# Mutating a helical minibinder against MsrA

The starting design was a 94-residue, three-helix minibinder resting against peptide methionine sulfoxide reductase MsrA, an enzyme that repairs oxidized methionine. All structures and binding effects described here were computed, not measured.

Target sequence: MFSIAYARPLTLCVIAAASLGSASIQAQSNQAQPNQIQPNQTQSNAVATFAGGCFWCMEPPYDRQTGVISTRSGYTGGERENPTYQEIGRGDTGHAQAVEVIFNPEELSYAQLLEIFWYNVDPFAVDQQFCDVGTQYRSAIFYHDDKQRELAEATKAEIEQRFDREVATQIMPASEFWEAEEYHQAYYQKNPLRYRFYRHSCGRDNRLEEVWGEQAGGPTFQ

Starting design: MSEEERRRLRRLAKRLTDELRRRFIRRFMEMPEPESPDDFIEEVERIFLRTFLDILAEVAENPENARAWPFLVEDAERMWEEAIRFLERVMEEQ

Here is the predicted structure of the unmutated complex.
């Protein structure tokens, strides 16, 4: 019986078989809104869309970049209209959890966004990312034009050559982006303790280091 | 116990521990936002304990697999100790 101070509940549970009541917690869900491009943009902003598993974890690496105007978390790539987080969680909507990135291409290139993307995903995981299993947690790049598609395909091919392995990440045309419930937006800022515990317990950073080494987590571009 | 049987039970315990982690994280993601750090730790502990008990009950339904129980307990205790140590570190940074 080592280090029992923290493990006492588990030891007592095994011996006493005591059970705790559980509260079923159902997240309050709001329907996601359709993706819109604001007609009144004052600069030549561009849009990129990436799925890398849980969108709580995919928002921070983009939010810290100079040249990113805004991010939002949502659902895309499927056919279900007005999906909720709970519906997505069932894994049968066809949607992936994704982050939409609005950026100034004069300050941050799409090639740089792709670099951030790859170093924040497991490129070999099929219909999952880290501890999150299901097609809603697949990795994917949703391209908005032919130049984005070409760059995405080129980086995928480079990774396949680097590892001598097939990359599971899908490259798909962008479609309707359904904004996730406000609770999910900027989650890492609103709920830092819960976010950090989830990210640690899921093993995301350990796996990223296994795959990418020192590149894991991606750079911060000035 | 033969070395082969010990290896089989150890592999089973690893699969069950991976399942424990997965179920625990899913339930953790569904919990309500707690009012205080102490309430947060209590709720995390409750969810972990319930999840562990569910898996123990499932293992007990198959007598051939029940012998993995000590390995599963050992793995679960280690997982919980690591989780709590991490939580304490994060909370001290605040």
């Amino acid at each position: 019986m080592f280090s029992i101070a923290y493990a006492r509940p588990l030891t007592l549970c095994v011996i006493a078989a005591a059970s705790l009541g559980s509260a079923s917690i159902q997240a309050q869900s709001n329907q996601a809104q359709p993706n819109q491009i604001q007609p009144n943009q004052t600069q030549s902003n561009a849009v990129a869309t990436f799925a890398g598993g849980c969108f709580w974890c995919m928002e921070p690496p983009y939010d810290r970049q100079t040249g990113v105007i805004s991010t939002r978390s949502g659902y895309t790539g499927g056919e279900r209209e007005n999906p909720t987080y709970q519906e997505i969680g069932r894994g049968d909507t066809g949607h992936a959890q994704a982050v939409e990135v609005i950026f100034n291409p004069e300050e941050l290139s799409y090639a740089q966004l792709l670099e951030i993307f790859w170093y924040n995903v497991d490129p070999f995981a099929v219909d999952q990312q880290f501890c999150d299993v299901g097609t809603q947690y697949r990795s994917a790049i949703f391209y908005h034009d032919d130049k984005q598609r070409e760059l995405a395909e080129a980086t995928k091919a480079e990774i396949e050559q680097r590892f001598d392995r097939e990359v599971a990440t899908q490259i798909m045309p962008a479609s309707e982006f359904w904004e996730a419930e406000e609770y999910h937006q900027a989650y890492y800022q609103k709920n830092p303790l819960r976010y950090r515990f989830y990210r640690h317990s899921c093993g995301r950073d350990n796996r990223l280091e296994e795959v990418w080494g020192e590149q894991a987590g991606g750079p911060t571009f000035q | 116990m033969s070395e082969e049987e010990r290896r089989r039970l150890r592999r089973l315990a690893k699969r069950l521990t991976d399942e424990l982690r997965r179920r625990f994280i899913r339930r953790f993601m569904e919990m309500p936002e707690p009012e205080s750090p102490d309430d947060f730790i209590e709720e995390v502990e409750r969810i972990f304990l319930r999840t562990f008990l569910d898996i123990l009950a499932e293992v007990a339904e198959n007598p051939e697999n029940a012998r993995a129980w000590p390995f599963l307990v050992e793995d679960a205790e280690r997982m919980w100790e690591e989780a709590i140590r991490f939580l304490e570190r994060v909370m001290e940074e605040q």

The binder sat over a helical stretch of the target running from L193 to C202. Binder residues F24, F28, F40, V44, A83, F86 and L87, drawn from all three helices, gathered around the target's F197. At the edges, the binder's E33 and E93 formed salt bridges with target R194 and R196, respectively, while helices 2 and 3 also met the target's N-terminal segment.

Each candidate was made from the best design so far, called the template.

## M29->K

Binder M29, in helix 1, lay against the target's W56 and Y198 and made a backbone hydrogen bond to R194. With lysine in its place, engagement with the target was predicted to be enhanced, and this candidate became the template.

K29 kept both aromatic contacts, adding a salt bridge to target D132 and a hydrogen bond to Y137. Lysine probably suited the site because its hydrocarbon stem could lie along the rings while its charged tip reached polar partners. Elsewhere, binder R22 met target V133, and binder R26 hydrogen-bonded to the backbone of target G89.

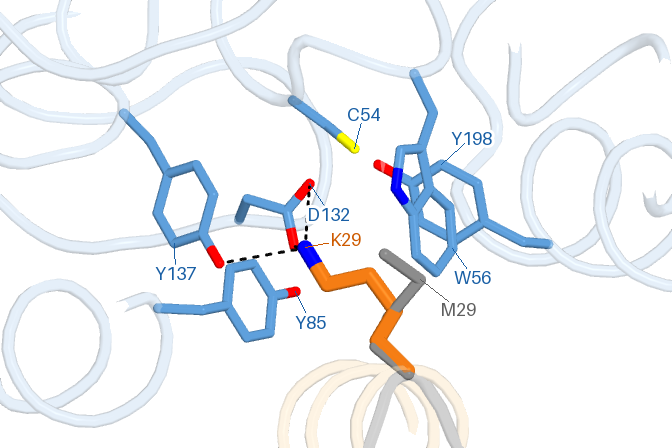
M29->K, with the old side chain in gray, the new one in orange, and target residues including W56, D132, Y137 and Y198 in blue. Each close-up shows one of several predicted models, with close polar atoms joined by dashes; a bond that most other predictions lack is treated as absent in the text.

## M91->L

In helix 3, binder M91 touched the target's L20 and L193. When leucine replaced it, predicted binding stayed about the same, so the template was kept.

The binder shifted, L91 met the target's I25, and binder L87 lost contact with target L193. One hydrophobic arrangement seems to have stood in for another.

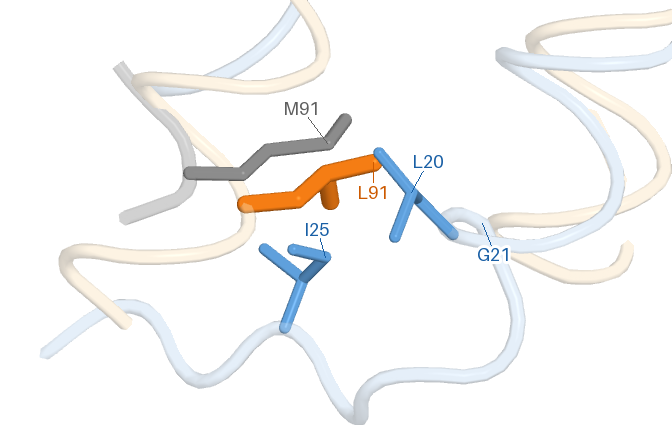
M91->L beside target L20, G21 and I25.

## L49->Y + Q94->R

Binder L49, in helix 2, only grazed target Y6, and the terminal Q94 had no stable partner on the target. Mutating them to tyrosine and arginine left the binder's expected potency level with the template's, and neither change was retained.

Y49 settled against target Y6 and P9, while R94 stayed unengaged. This extra packing on the N-terminal segment apparently counted for little.

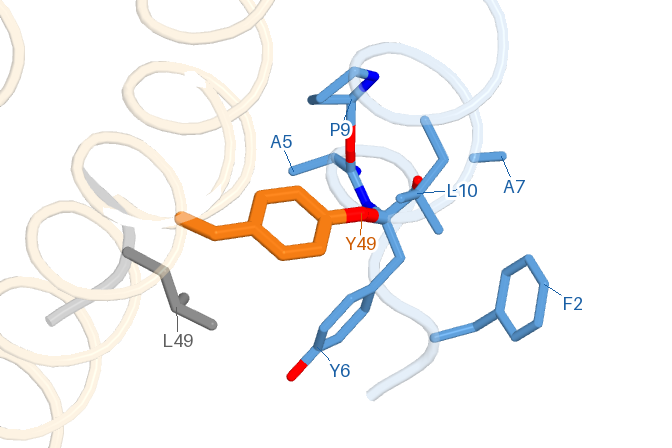
L49->Y near target residues including Y6, P9 and L10.

## E82->D + M91->Q

Both positions lay in binder helix 3, where E82 brushed target H200 and M91 rested on target L20 and L193. Once the binder took on aspartate and glutamine, its modelled engagement improved, and both mutations entered the template.

In a shifted pose, D82 hydrogen-bonded to H200, while Q91 made no lasting target contact. The shorter acid may have met the histidine at a better angle, but neither mutation was tried alone, so the credit cannot be assigned.

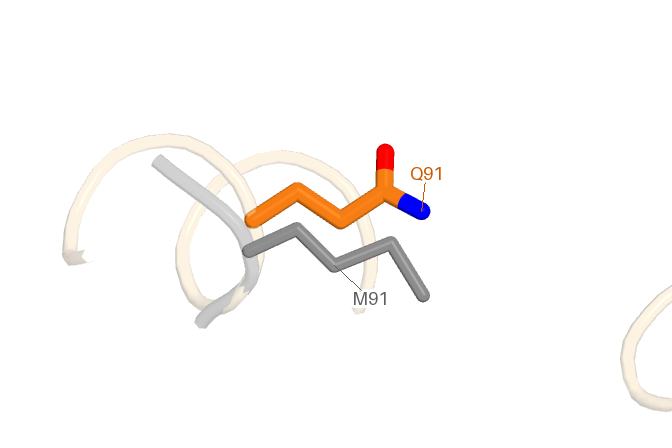
The binder's M91->Q mutation, with no target residue close enough to show.

## E33->H + A60->P

Binder E33, in the loop after helix 1, formed a salt bridge with target R194, whereas A60 in helix 2 lay off the interface. When histidine and proline went in, binding was predicted to weaken, and the pair was dropped.

The pose moved, and H33 packed and hydrogen-bonded with target Y183, N191 and R194. Those contacts may not have repaid the lost charge pairing, or proline may have disturbed helix 2.

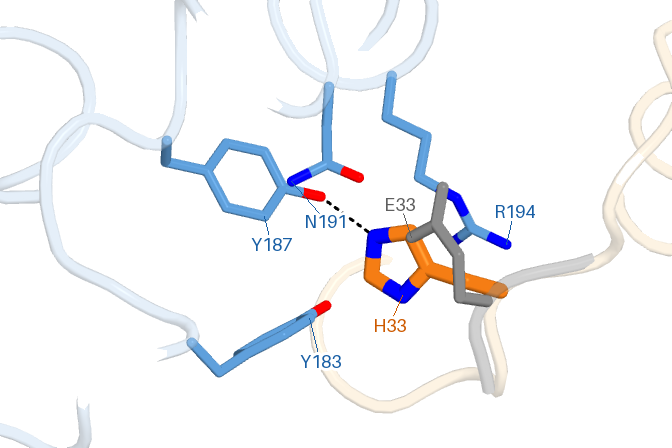
E33->H among target Y183, Y187, N191 and R194.

## A83->M

The small A83 in binder helix 3 touched target F197. Methionine there rendered the binder more potent in the prediction, making this the new template.

As the pose adjusted, M83 kept F197 and also reached target S201. The longer, flexible side chain probably filled space that alanine had left open.

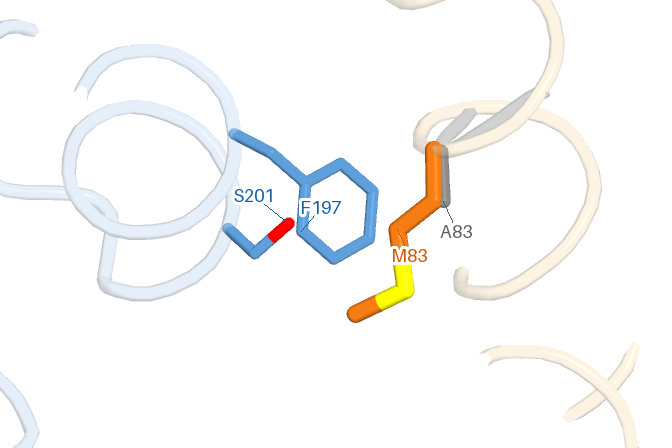
A83->M beside target F197 and S201.

## F28->Q

Binder F28, in helix 1, nestled against target R194, F197 and Y198, with a backbone hydrogen bond to R194. With glutamine instead, engagement was expected to be severely impaired, so phenylalanine stayed.

Q28 preserved the backbone bond and the F197 contact but no longer packed against R194 or Y198. In the shifted pose, binder R22 lost target V133, while binder E33 gained a hydrogen bond to target Y187. A polar amide was likely a poor substitute for a broad ring among these aromatic neighbors.

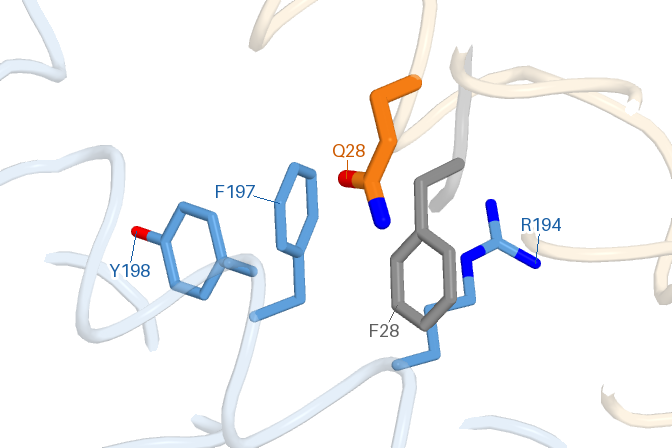
F28->Q with target R194, F197 and Y198.

## E30->R

At the end of binder helix 1, E30 made only glancing contact with target R194. When arginine reversed its charge, computed binding was essentially unchanged, and the template stood.

Although the pose moved, R30 also just skimmed R194. The position was probably too peripheral for its charge to matter.

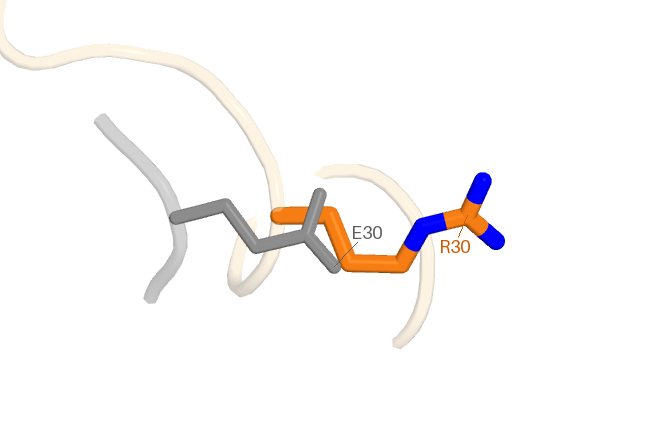
E30->R on the binder, with no target residue near enough to draw.

## F24->L

Binder F24, in helix 1, leaned on target F197. Swapping it for leucine was predicted to make the binder far less potent than the template, and the mutation was discarded.

L24 had no consistent target contact. As the binder moved, its F28 lost packing against target R194 and Y198, and its M83 lost target S201. Hydrophobicity alone seems insufficient here: the ring's reach may have helped seat the surrounding interface.

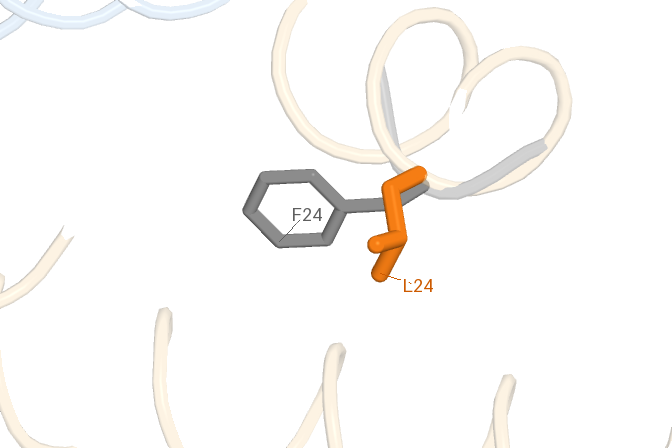
F24->L on the binder, with no target residue in drawing range.

## M83->F

The template's M83 spanned target F197 and S201. With phenylalanine at this position, modelled engagement was preserved, and methionine remained in the template.

F83 touched the same residues in a shifted pose. Binder D82 gained packing against target H200, while binder V90 lost target R196. Either large hydrophobic side chain appeared able to fill the space.

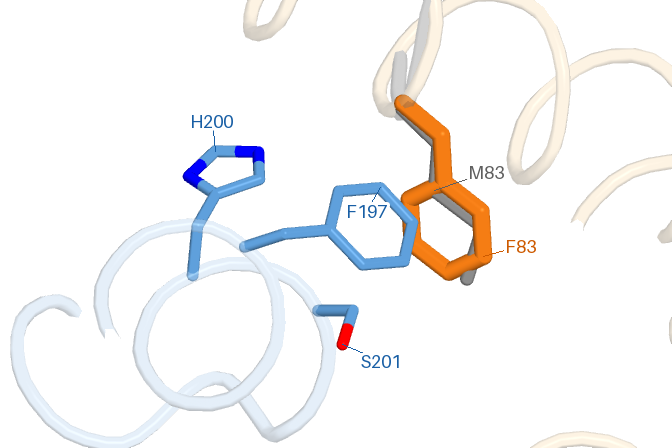
M83->F beside target F197, H200 and S201.

## P37->R + L56->W + F86->Y

Binder P37 and L56, both in helix 2, had no regular target partners, while F86 in helix 3 lay against target R196, F197 and H200. When arginine, tryptophan and tyrosine were introduced, predicted binding held about level, and none was carried forward.

After a shift in pose, binder R37 grazed target L193 and the new tryptophan remained unengaged. Y86 kept R196 and H200, but both it and binder F40 lost F197. The contacts do not explain why those losses were tolerated.

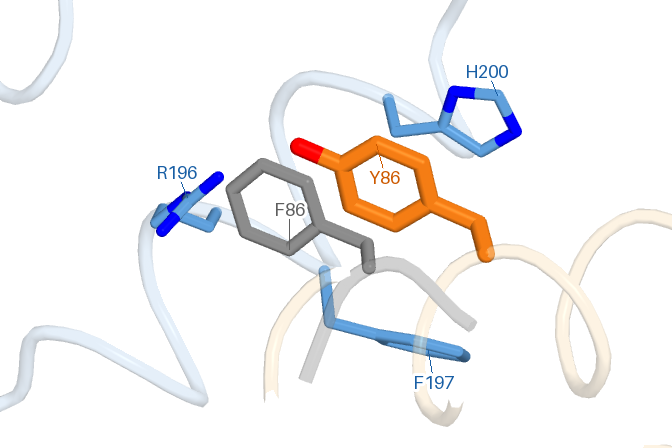
F86->Y with target R196, F197 and H200.

## I25->A + E88->D

The binder's I25, in helix 1, fitted against target C131, Y198 and S201, while E88 in helix 3 had no stable contact. Alanine and aspartate together lowered the binder's expected potency, so the template was unchanged.

The pose shifted, with A25 retaining only C131 and D88 brushing target A16. Lost hydrophobic bulk at position 25 is a plausible cause, though it was not tested separately.

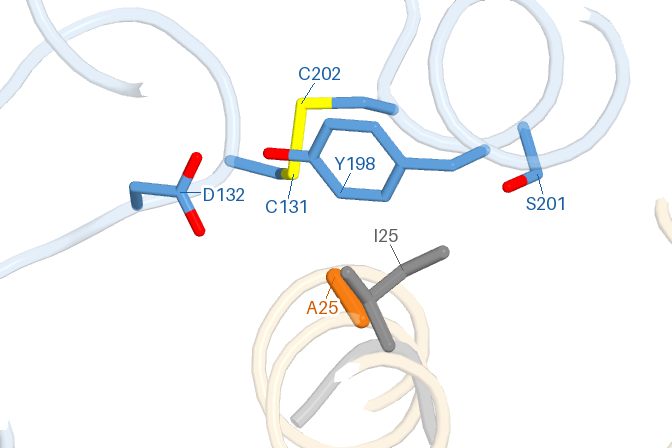
I25->A near target residues including C131, Y198 and S201.

## L49->V + F86->L + L87->M

In this template, binder L49 lacked a steady target contact, F86 touched target R196, F197 and H200, and L87 touched F197. With valine, leucine and methionine in their places, predicted engagement fell sharply, and the candidate was set aside.

V49 found target L12 and M87 kept F197, but L86 lost R196. In the altered pose, binder F40 also left F197, D82 lost its hydrogen bond to H200, and M83 left target S201. Removing the ring at position 86 may have unsettled this face, although the other mutations could have contributed.

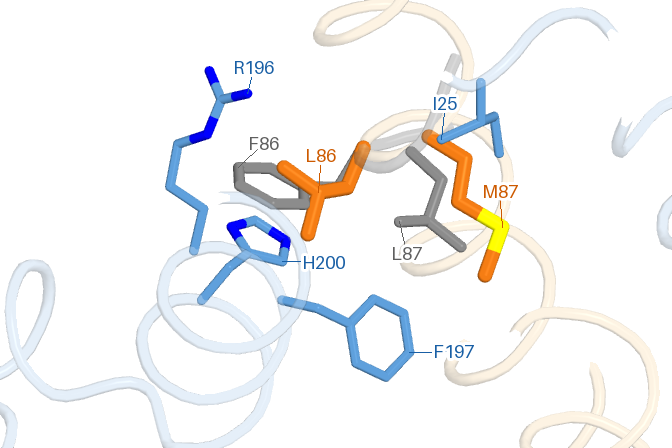
F86->L + L87->M with target residues including R196, F197 and H200.

## P34->V + V44->I + A60->L

Binder V44, in helix 2, touched target F197, while P34 in the preceding loop and A60 farther along the helix lay off the interface. When all three were mutated, binding was predicted to strengthen, and the candidate became the template.

The pose shifted and I44 stayed on F197, while V34 and L60 made no consistent target contact. Isoleucine's extra carbon may have tightened the fit, but the other mutations could have acted through the binder's own shape.

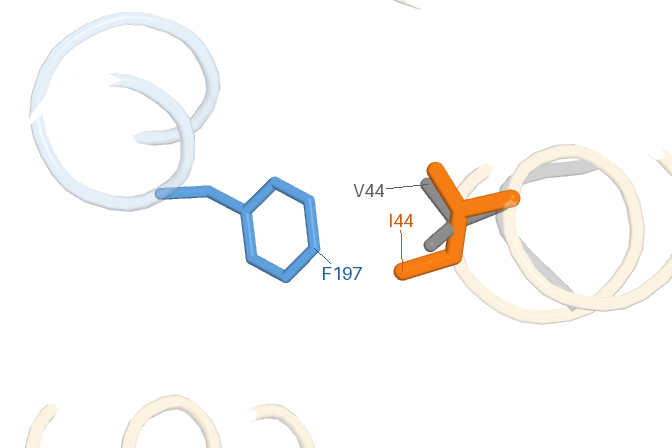
V44->I beside target F197.

## R26->E + E30->R + D54->E

Binder R26 and E30 in helix 1 and D54 in helix 2 had no lasting target contacts in this template. Reversing the first two charges and lengthening the aspartate left the binder about equally potent in the prediction, so the template was kept.

None of the new side chains engaged the target, which probably explains the tolerance, although the pose moved and binder R22 lost target C131.

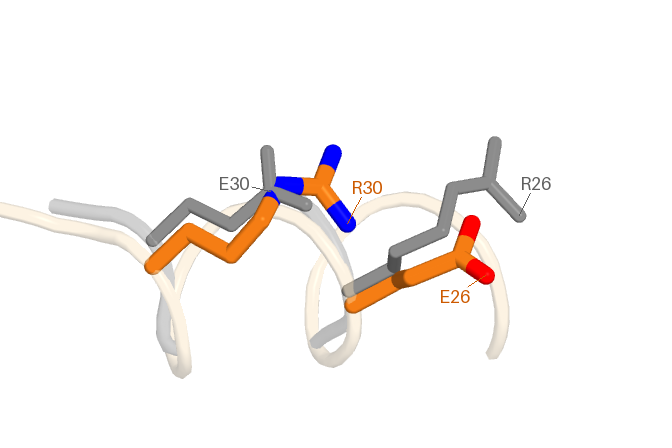
R26->E + E30->R on the binder, with no target residue close enough to appear.

## The best design

The best design carried M29->K + P34->V + V44->I + A60->L + E82->D + A83->M + M91->Q. It was predicted to bind far better than the starting design, with a confidently modelled interface.

Final sequence: MSEEERRRLRRLAKRLTDELRRRFIRRFKEMPEVESPDDFIEEIERIFLRTFLDILAEVLENPENARAWPFLVEDAERMWEDMIRFLERVQEEQ

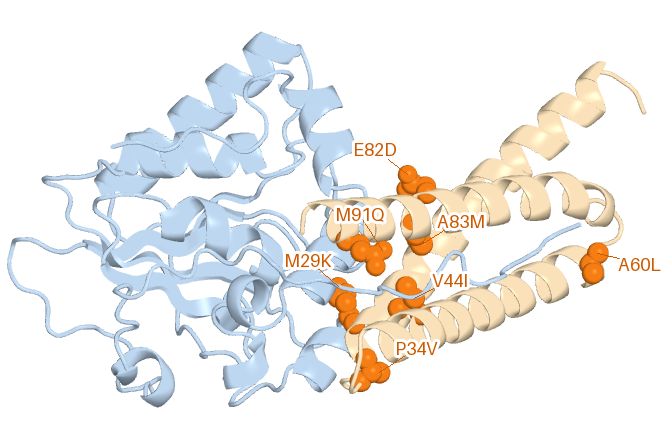
The final complex, with the target in pale blue, the binder in pale orange, and side chains that differ from the start as orange spheres.

## What MsrA wants from a binder

The predictions favored a hydrophobic enclosure around target F197, built from binder F24, F28, F40, I44, M83, F86 and L87. Single mutations supported aromatic rings at 24 and 28, and a large hydrophobic residue, methionine or phenylalanine, at 83. Combined mutations suggested, less firmly, a ring at 86 and isoleucine at 25 and 44.

Around that core, the predictions favored matched polar partners. The clearest was binder K29, lying along target W56 and Y198 to reach D132 and Y137. The best design also paired its D82 with target H200 and its E93 with target R196, though neither pairing was tested alone.

The main changes to avoid were those that shrank core side chains or traded a ring for a polar amide. Histidine at binder position 33 together with proline in helix 2 was also disfavored. Peripheral charge swaps and extra packing on the target's N-terminal segment brought no predicted gain.